Mutating an antibody Fv against ribosome-binding factor A

The site on ribosome-binding factor A from a Gemmataceae bacterium asks an antibody to cover exposed hydrophobic groups while accommodating charges of both signs. A loop carrying proline, aspartate, arginine and lysine follows a helix that presents leucine, phenylalanine and glutamate, and another helix offers histidine, serine and tyrosine nearby. All structures and binding outcomes here are computational predictions, and none comes from an assay.

Target sequence: MKQHRIARVSEAIREVAAETILFELGDPRIKNVTVTKAEVSGDLQKAKIYVSVMGTQKEQDLCMHGLKHSAGYLQSKLATRLQTRFTPTVTFIRDDGVKKSIEISRIINEALAQSRPDAQPSSAEGTADEAPVEG

Starting Fv: VH: QVQLQQPGTELVNPGASLKMSCKTSGYNPSIPYMHWVKQTPGQGLEWIGAIYPEDGYTSYSQKFKGKATLTTDTSSSTAYMQLSSLTSEDSAVYYCARNDHHLIGYWGQGTSVTVSS VL: QIVLTQSPSSLAVSVGEKVTLSCKSSQSLVDSAQKKNKLAWYQQKSGRSPKLLLHWASTRASGVPDRFTGSGSGTDFTLTISSVKAEDLAVYYCQQYYSIVYTFGGGTKLEIK

In silico complex, binder last:
Amino acid sequence: MKQHRIARVSEAIREVAAETILFELGDPRIKNVTVTKAEVSGDLQKAKIYVSVMGTQKEQDLCMHGLKHSAGYLQSKLATRLQTRFTPTVTFIRDDGVKKSIEISRIINEALAQSRPDAQPSSAEGTADEAPVEG
Amino acid sequence: QVQLQQPGTELVNPGASLKMSCKTSGYNPSIPYMHWVKQTPGQGLEWIGAIYPEDGYTSYSQKFKGKATLTTDTSSSTAYMQLSSLTSEDSAVYYCARNDHHLIGYWGQGTSVTVSS
Amino acid sequence: QIVLTQSPSSLAVSVGEKVTLSCKSSQSLVDSAQKKNKLAWYQQKSGRSPKLLLHWASTRASGVPDRFTGSGSGTDFTLTISSVKAEDLAVYYCQQYYSIVYTFGGGTKLEIK
Repeated sequence: MKQHRIARVSEAIREVAAETILFELGDPRIKNVTVTKAEVSGDLQKAKIYVSVMGTQKEQDLCMHGLKHSAGYLQSKLATRLQTRFTPTVTFIRDDGVKKSIEISRIINEALAQSRPDAQPSSAEGTADEAPVEG
Repeated sequence: QVQLQQPGTELVNPGASLKMSCKTSGYNPSIPYMHWVKQTPGQGLEWIGAIYPEDGYTSYSQKFKGKATLTTDTSSSTAYMQLSSLTSEDSAVYYCARNDHHLIGYWGQGTSVTVSS
Repeated sequence: QIVLTQSPSSLAVSVGEKVTLSCKSSQSLVDSAQKKNKLAWYQQKSGRSPKLLLHWASTRASGVPDRFTGSGSGTDFTLTISSVKAEDLAVYYCQQYYSIVYTFGGGTKLEIK
């Protein structure tokens, strides 16, 4: 029973977060964001919302900053939508797993669309010359 | 029903500064931020900048950096724009506009600024 | 900063005609995660404040007649008025909200013959 309730609440939090980011947050720093999952504590007082953010490192950092400042708004939406006694405190966590999977899929699709020449070493491995933009 | 109140007309001398207000009334649950837009008569809309009161973040069009300064007073639900070193080129209608969720959805009626010689 | 170029700058049409307005962006306006174009269209009648018509390039705001349609993606966008009415006399602006610095297009003035 308790595990089923936690699972339902976690999925509801993920859905509300994704919907809120899509339709309701007007901060232009928040863009290129996917909500990958949510986790709620057993007492329903804390929530971690995992997000994947595309863009340069600086754009990703701005996005996480904008999300942090939107946490209170999301908490008010959760209070309304969850109809629970407690509204969880929200923390956004950057999740790089989906971004890495998307990049791998793009590389595979490009190789299938053409005889993949060996002209593009994987930039994800940090070829030093392409990564020297600090950071 | 969000409404934005701006002064209708401001007459100012060249070289002066002008601080104009935009007061919000009515309820909207969106995170508030305020945009400012310039319109010279017979010409298009120019976005000046926006201010996000919750964290104090501001964004300005390059053209208006150093000319416009955006501030807010959350206790009175009022946003301000100060224009410095006024010239005849600053004569225009200035709109404040508030978000409706992710969109610029509510507009003031505009302040007509005339910089007289 | 993202430049939006609208064309034509003005046009005159008769009631009932189809009108197509262009907006071209100096860079893509697509949110890569949500696959949505962060472009809006506004209508401004003389002496009045701008009014939102469309957002996400093609989604009508509440109360906007279905004769107003938006299309396009990436850098090229179109506002179509399928059958112009006299009340459509206005200047139409596109506006991008992809960047932290918003920009408007120069506007298209629509006149009714």

Numbering is sequential along each chain rather than by an antibody scheme. Antibody residues are marked heavy-chain or light-chain, and unmarked residues belong to the target.

1. The first mutant combines light-chain W56L and Y98L. In the starting design, the tryptophan rests against L22 and F23, while the tyrosine lies along K31 and hydrogen-bonds to it through its own backbone. The predicted effect is strongly negative. No reliable binding arrangement emerges, so the new contacts are unknown. Leucine may supply too little surface in place of an aromatic ring, at either position or both.

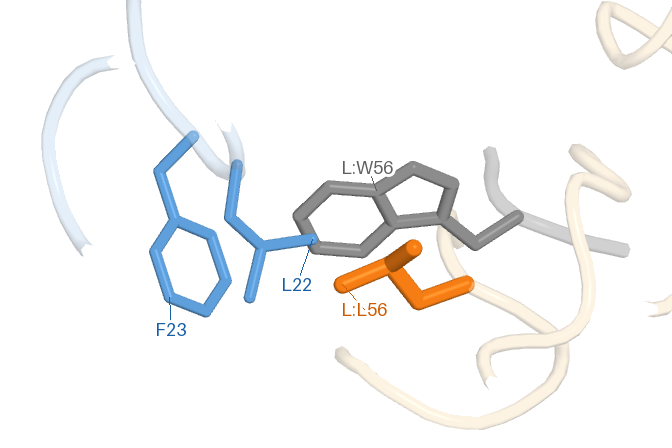
Light-chain W56L beside L22 and F23, with the old side chain in gray, the new one in orange and target residues in blue. The close-ups each come from a single predicted structure, whose polar contacts are dashed; a bond that most other predictions lack is treated as absent in the text.

2. Heavy-chain H101K replaces a histidine that touches E24, and light-chain D31S replaces an aspartate that hydrogen-bonds to the N32 backbone. The pair is expected to hurt badly. The antibody cannot be placed with confidence. Serine may be too short to keep the hydrogen bond, but its effect cannot be separated from the lysine's.

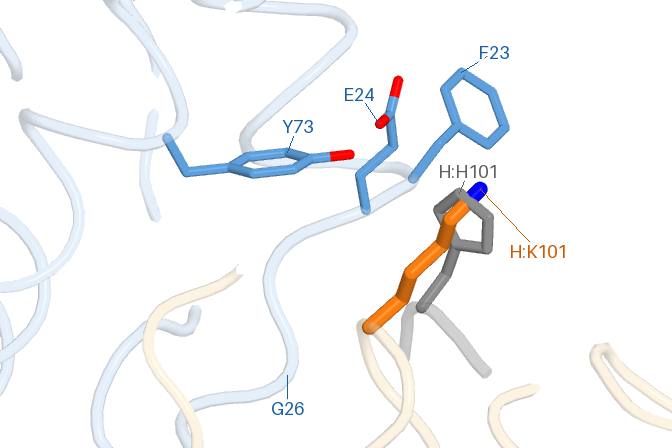
Heavy-chain H101K with F23, E24, G26 and Y73.

3. Heavy-chain S30G comes with light-chain Y102I. The serine only grazes Y73, whereas the tyrosine sits against P28. The modelled interaction gets weaker. Glycine has no lasting contact, isoleucine scarcely reaches P28, and heavy-chain contacts around H69 and Y73 rearrange. Aromatic faces pair well with proline rings, so losing that pairing is a plausible cause.

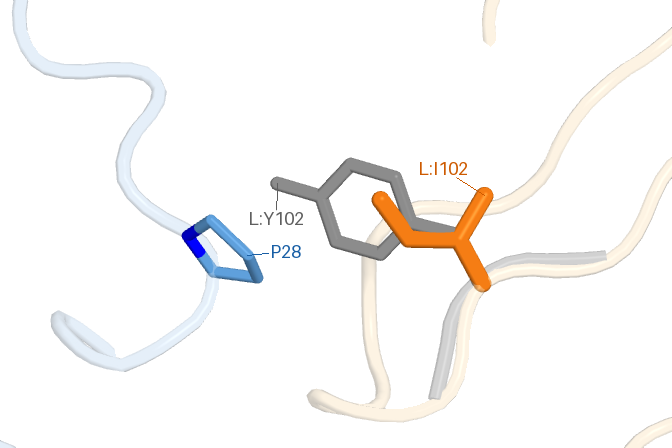
Light-chain Y102I near P28, with the old binder laid onto the new pose.

4. Light-chain I100V shortens a CDR-L3 side chain that contacts P28 and R29. This is predicted to be advantageous, and the mutant replaces the starting design as the running best. Valine keeps the same partners, and heavy-chain H102 now settles against F23. The smaller side chain may let the loops seat more closely.

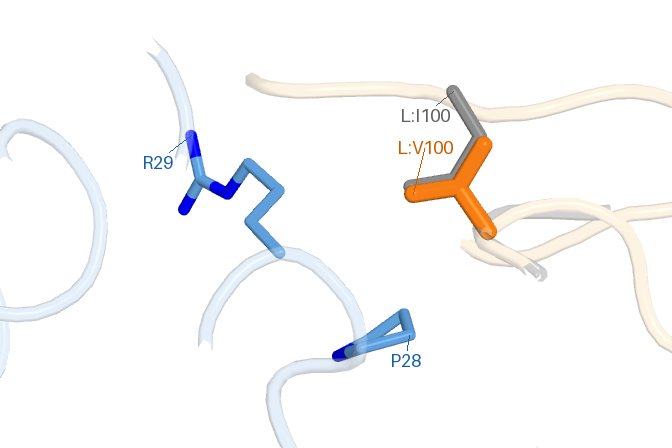
Light-chain I100V beside P28 and R29.

5. Heavy-chain H102E changes the CDR-H3 histidine that touches F23 and hydrogen-bonds to its backbone. The mutation is predicted to be very damaging. Glutamate lies against G26 instead, without the hydrogen bond, and heavy-chain I31 loses S70. The lost bond and an added negative charge near E24 and D27 may both contribute.

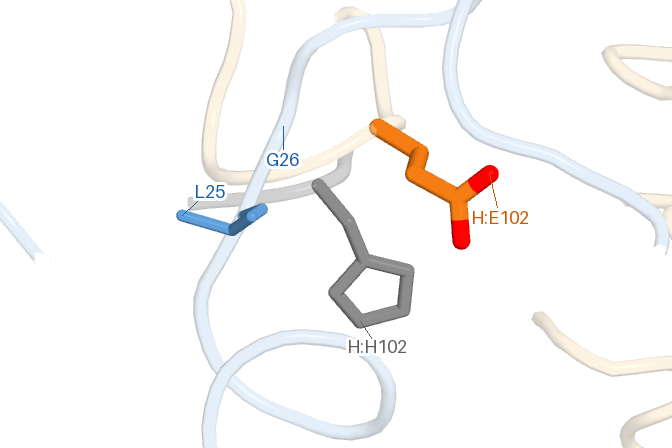
Heavy-chain H102E near L25 and G26, with the old binder laid onto the new pose.

6. Heavy-chain H101R and light-chain Q34N alter residues that contact E24 and L22, respectively. The modelled interaction gets stronger, and both mutations join light-chain I100V in the running best. Each new residue keeps its predecessor's partner, so the contacts do not explain the gain. Arginine could complement the acidic E24, but no salt bridge appears, and neither mutation can be credited alone.

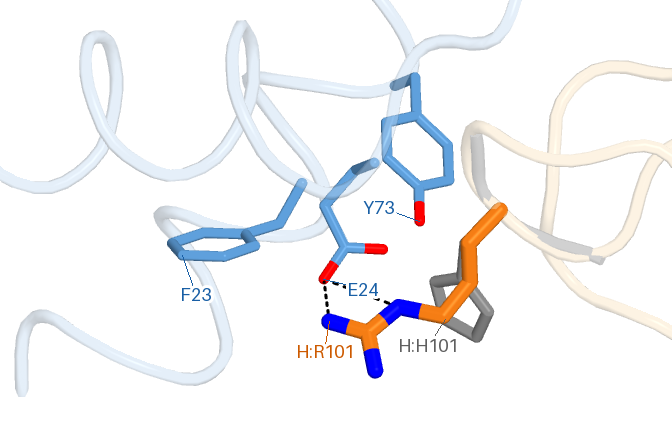
Heavy-chain H101R with F23, E24 and Y73.

7. Heavy-chain S30F and light-chain K38Y put aromatic rings at the edge of the interface, where the serine brushes Y73 and the lysine brushes I30 and K31. Together they are expected to hurt greatly. Phenylalanine rests on Y73, while the tyrosine finds no steady partner. Heavy-chain I31 loses S70 and Y73, and light-chain W56 loses L22, suggesting that the added bulk displaces existing packing.

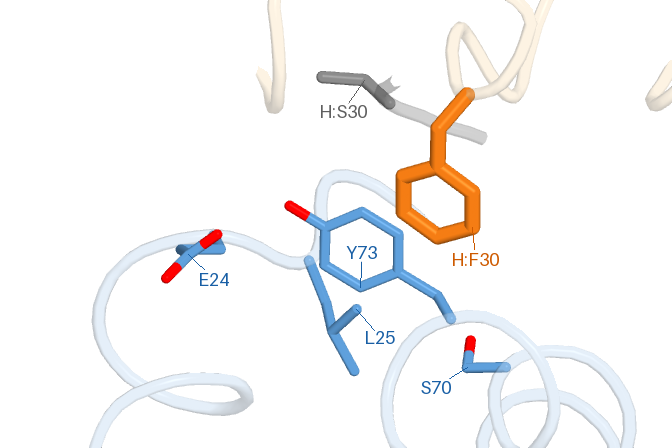
Heavy-chain S30F with E24, L25, S70 and Y73.

8. This mutant carries light-chain A33K and Y97A. The alanine fits against N32 and V33, and the tyrosine makes only glancing contact with P28. The predicted effect is severely negative. With no trustworthy pose, the cause is uncertain: lysine may crowd the target, or the missing ring may leave CDR-L3 poorly supported.

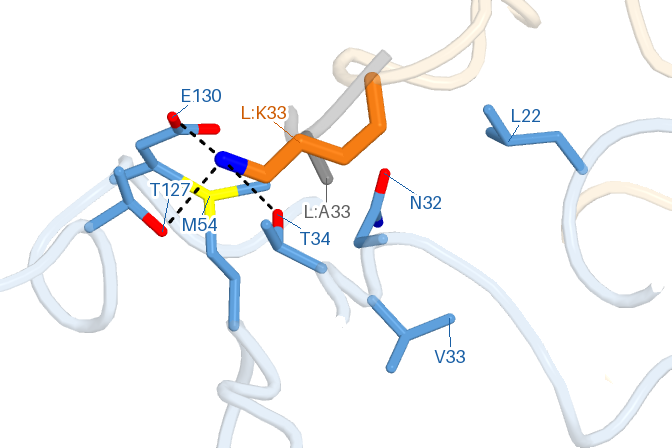
Light-chain A33K with target residues including L22, N32, V33 and T34.

9. Heavy-chain D55E lengthens the aspartate that forms a salt bridge with R29 and touches H69, while light-chain V100R replaces the valine on P28 and R29. The modelled interaction gets much weaker. No dependable complex is predicted. Both mutations alter the surroundings of R29, so a misplaced carboxylate, a competing positive charge or both could be responsible.

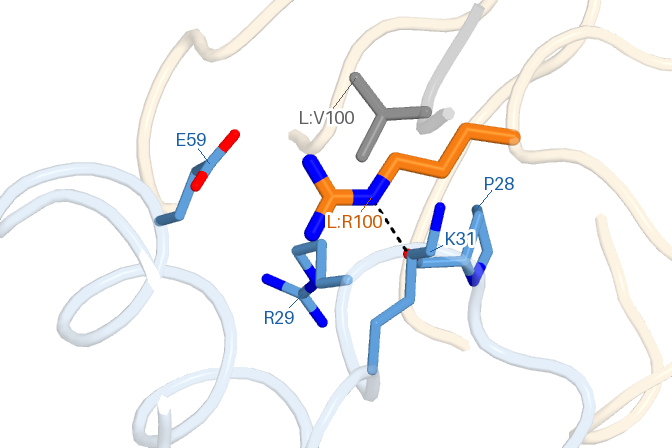
Light-chain V100R with P28, R29, K31 and E59.

10. Heavy-chain Y33H puts a smaller ring where tyrosine covers G26 and D27 in the running best. It is expected to hurt. Histidine retains D27 but not G26, and heavy-chain I31 loses Y73. Glycine leaves the target backbone accessible, and the larger tyrosine probably covers it better.

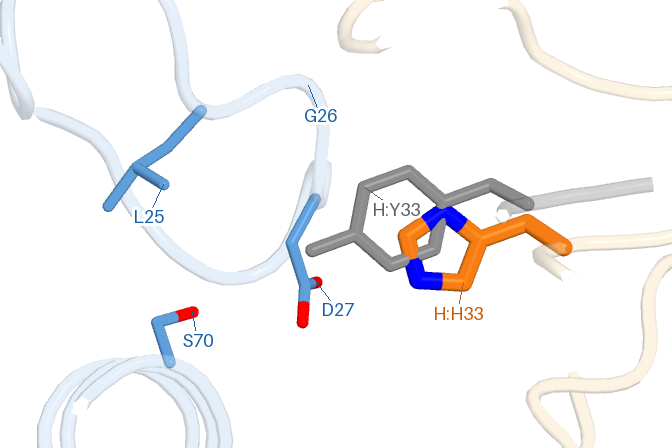
Heavy-chain Y33H with L25, G26, D27 and S70.

11. Heavy-chain Y57W enlarges a ring lying against R29, and light-chain V100F enlarges the valine beside P28 and R29. The combination is predicted to be highly damaging. Tryptophan adds P28, and phenylalanine extends to K31, E59 and L62. However, heavy-chain Y33 loses G26, heavy-chain Y52 loses P28, and light-chain Y98 stops packing against K31. The extra reach seems to come at the cost of the fit around the target loop.

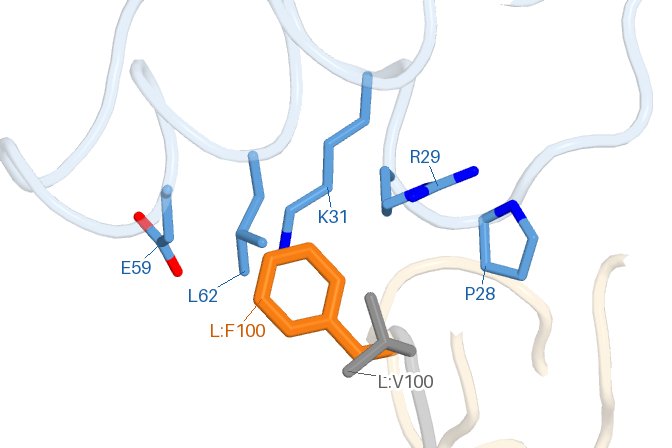
Light-chain V100F with P28, R29, K31, E59 and L62.

12. Light-chain Y98R replaces the tyrosine that lies along K31, bonds to it through the backbone and, in the running best, also hydrogen-bonds to N32. The predicted effect is large and negative. The backbone bond survives, but the other contacts vanish and arginine's positive charge sits close to K31. Heavy-chain H102 also loses its bond to F23. Repulsion likely compounds the loss of aromatic packing.

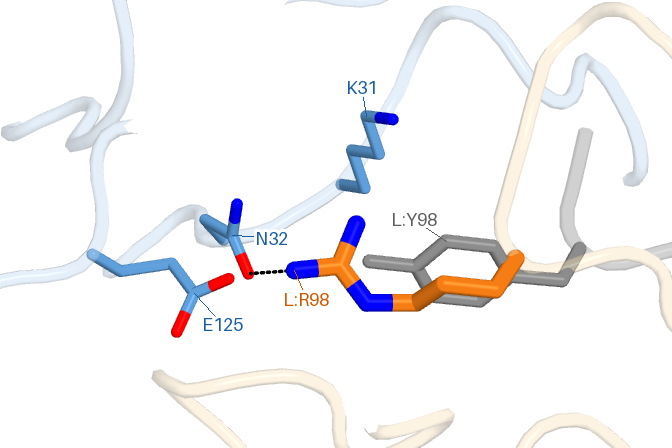
Light-chain Y98R with K31, N32 and E125.

13. Heavy-chain E54G removes a glutamate that skims H69, and heavy-chain H102Q replaces the histidine engaged with F23. The pair is predicted to be tolerated, with no clear change, and is not carried forward. The pose shifts: glutamine contacts G26, D27 and P28 and hydrogen-bonds to the backbones of D27 and I30. Glycine has no stable partner, and heavy-chain I31 leaves S70 and Y73. The neutral amide's new bonds may offset the losses, which glutamate at the same position apparently cannot do.

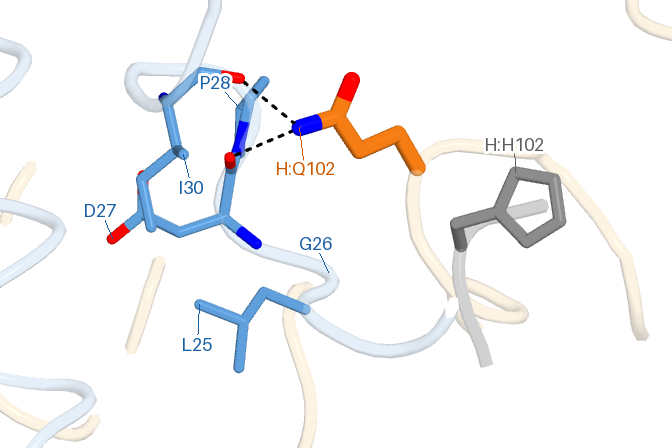
Heavy-chain H102Q with G26, D27, P28 and I30, with the old binder laid onto the new pose.

14. Heavy-chain I31A trims the CDR-H1 side chain that leans on S70 and Y73. The modelled interaction gets weaker. Alanine makes no persistent contact, although heavy-chain S30 now meets Y73. A methyl group is probably too short to reach this helix.

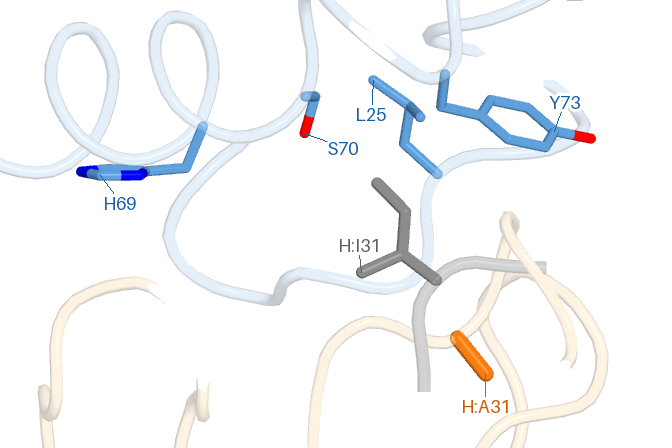
Heavy-chain I31A with L25, H69, S70 and Y73.

15. Heavy-chain D55I puts a hydrophobic side chain in place of the aspartate that pairs with R29 and touches H69. This is expected to hurt severely. No convincing pose remains. Isoleucine cannot form a salt bridge, which suggests that the charge pairing matters. Geometry may matter too, given mutant 9, although the glutamate there comes with another mutation.

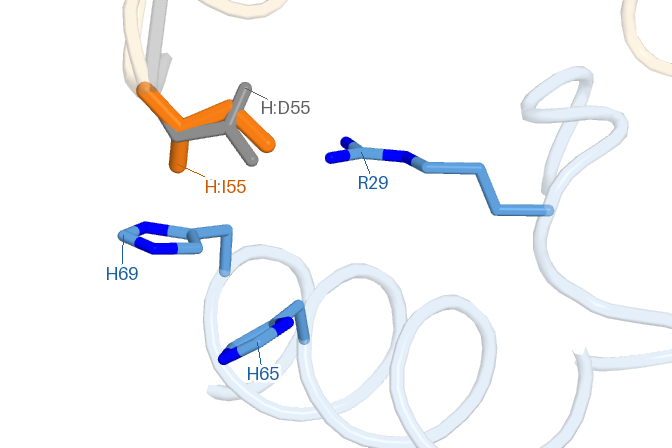
Heavy-chain D55I near R29, H65 and H69, with the mutant laid onto the earlier design's pose.

16. Light-chain V100R now appears alone, replacing the valine against P28 and R29. It is predicted to be very damaging. Arginine keeps those partners and reaches L62, but heavy-chain Y52 loses P28, and light-chain Y98 loses its K31 packing and N32 bond. Similar losses accompany phenylalanine in mutant 11, pointing to bulk, perhaps aggravated here by positive charge near R29. Arginine alone could therefore account for mutant 9, leaving the effect of heavy-chain D55E unresolved.

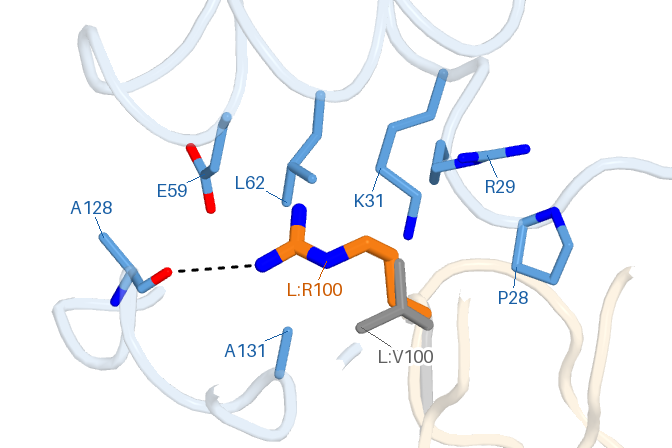
Light-chain V100R near P28, R29, K31 and L62, with the old binder laid onto the new pose.

The overall best is mutant 6, which carries heavy-chain H101R with light-chain Q34N and I100V. Its predicted binding is far better than that of the starting design, and its interface is modelled with confidence.

Final Fv: VH: QVQLQQPGTELVNPGASLKMSCKTSGYNPSIPYMHWVKQTPGQGLEWIGAIYPEDGYTSYSQKFKGKATLTTDTSSSTAYMQLSSLTSEDSAVYYCARNDRHLIGYWGQGTSVTVSS VL: QIVLTQSPSSLAVSVGEKVTLSCKSSQSLVDSANKKNKLAWYQQKSGRSPKLLLHWASTRASGVPDRFTGSGSGTDFTLTISSVKAEDLAVYYCQQYYSVVYTFGGGTKLEIK

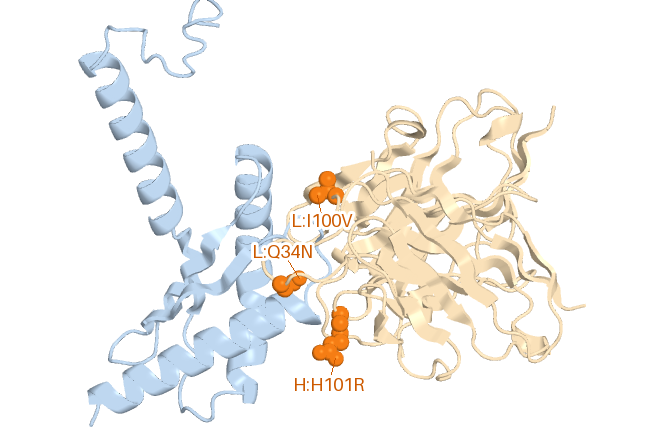
The whole final complex, with the target in pale blue, the binder in pale orange and side chains that differ from the start as orange spheres.

The predictions favor a binder that closely surrounds the target loop from G26 to N32. Aromatic rings carry much of this interface: heavy-chain Y33 and Y52 along G26 to P28, heavy-chain Y57 on R29, light-chain Y102 on P28 and light-chain Y98 along K31. R29 is best served by aspartate at heavy-chain position 55 and a compact valine at light-chain position 100. Heavy-chain position 102 appears to need a side chain that can hydrogen-bond to the target backbone, as histidine and glutamine do.

On the flanks, the favored design keeps heavy-chain I31 against S70 and Y73, light-chain W56 over L22 and F23, and the short light-chain D31, S32 and A33 around N32. Heavy-chain R101 near E24 and light-chain N34 near L22 are supported as a pair. The predictions argue against bulk at light-chain position 100, positive charge beside R29 or K31, an acid at heavy-chain position 102, shrinking the aromatic side chains, and new peripheral contacts that displace existing ones.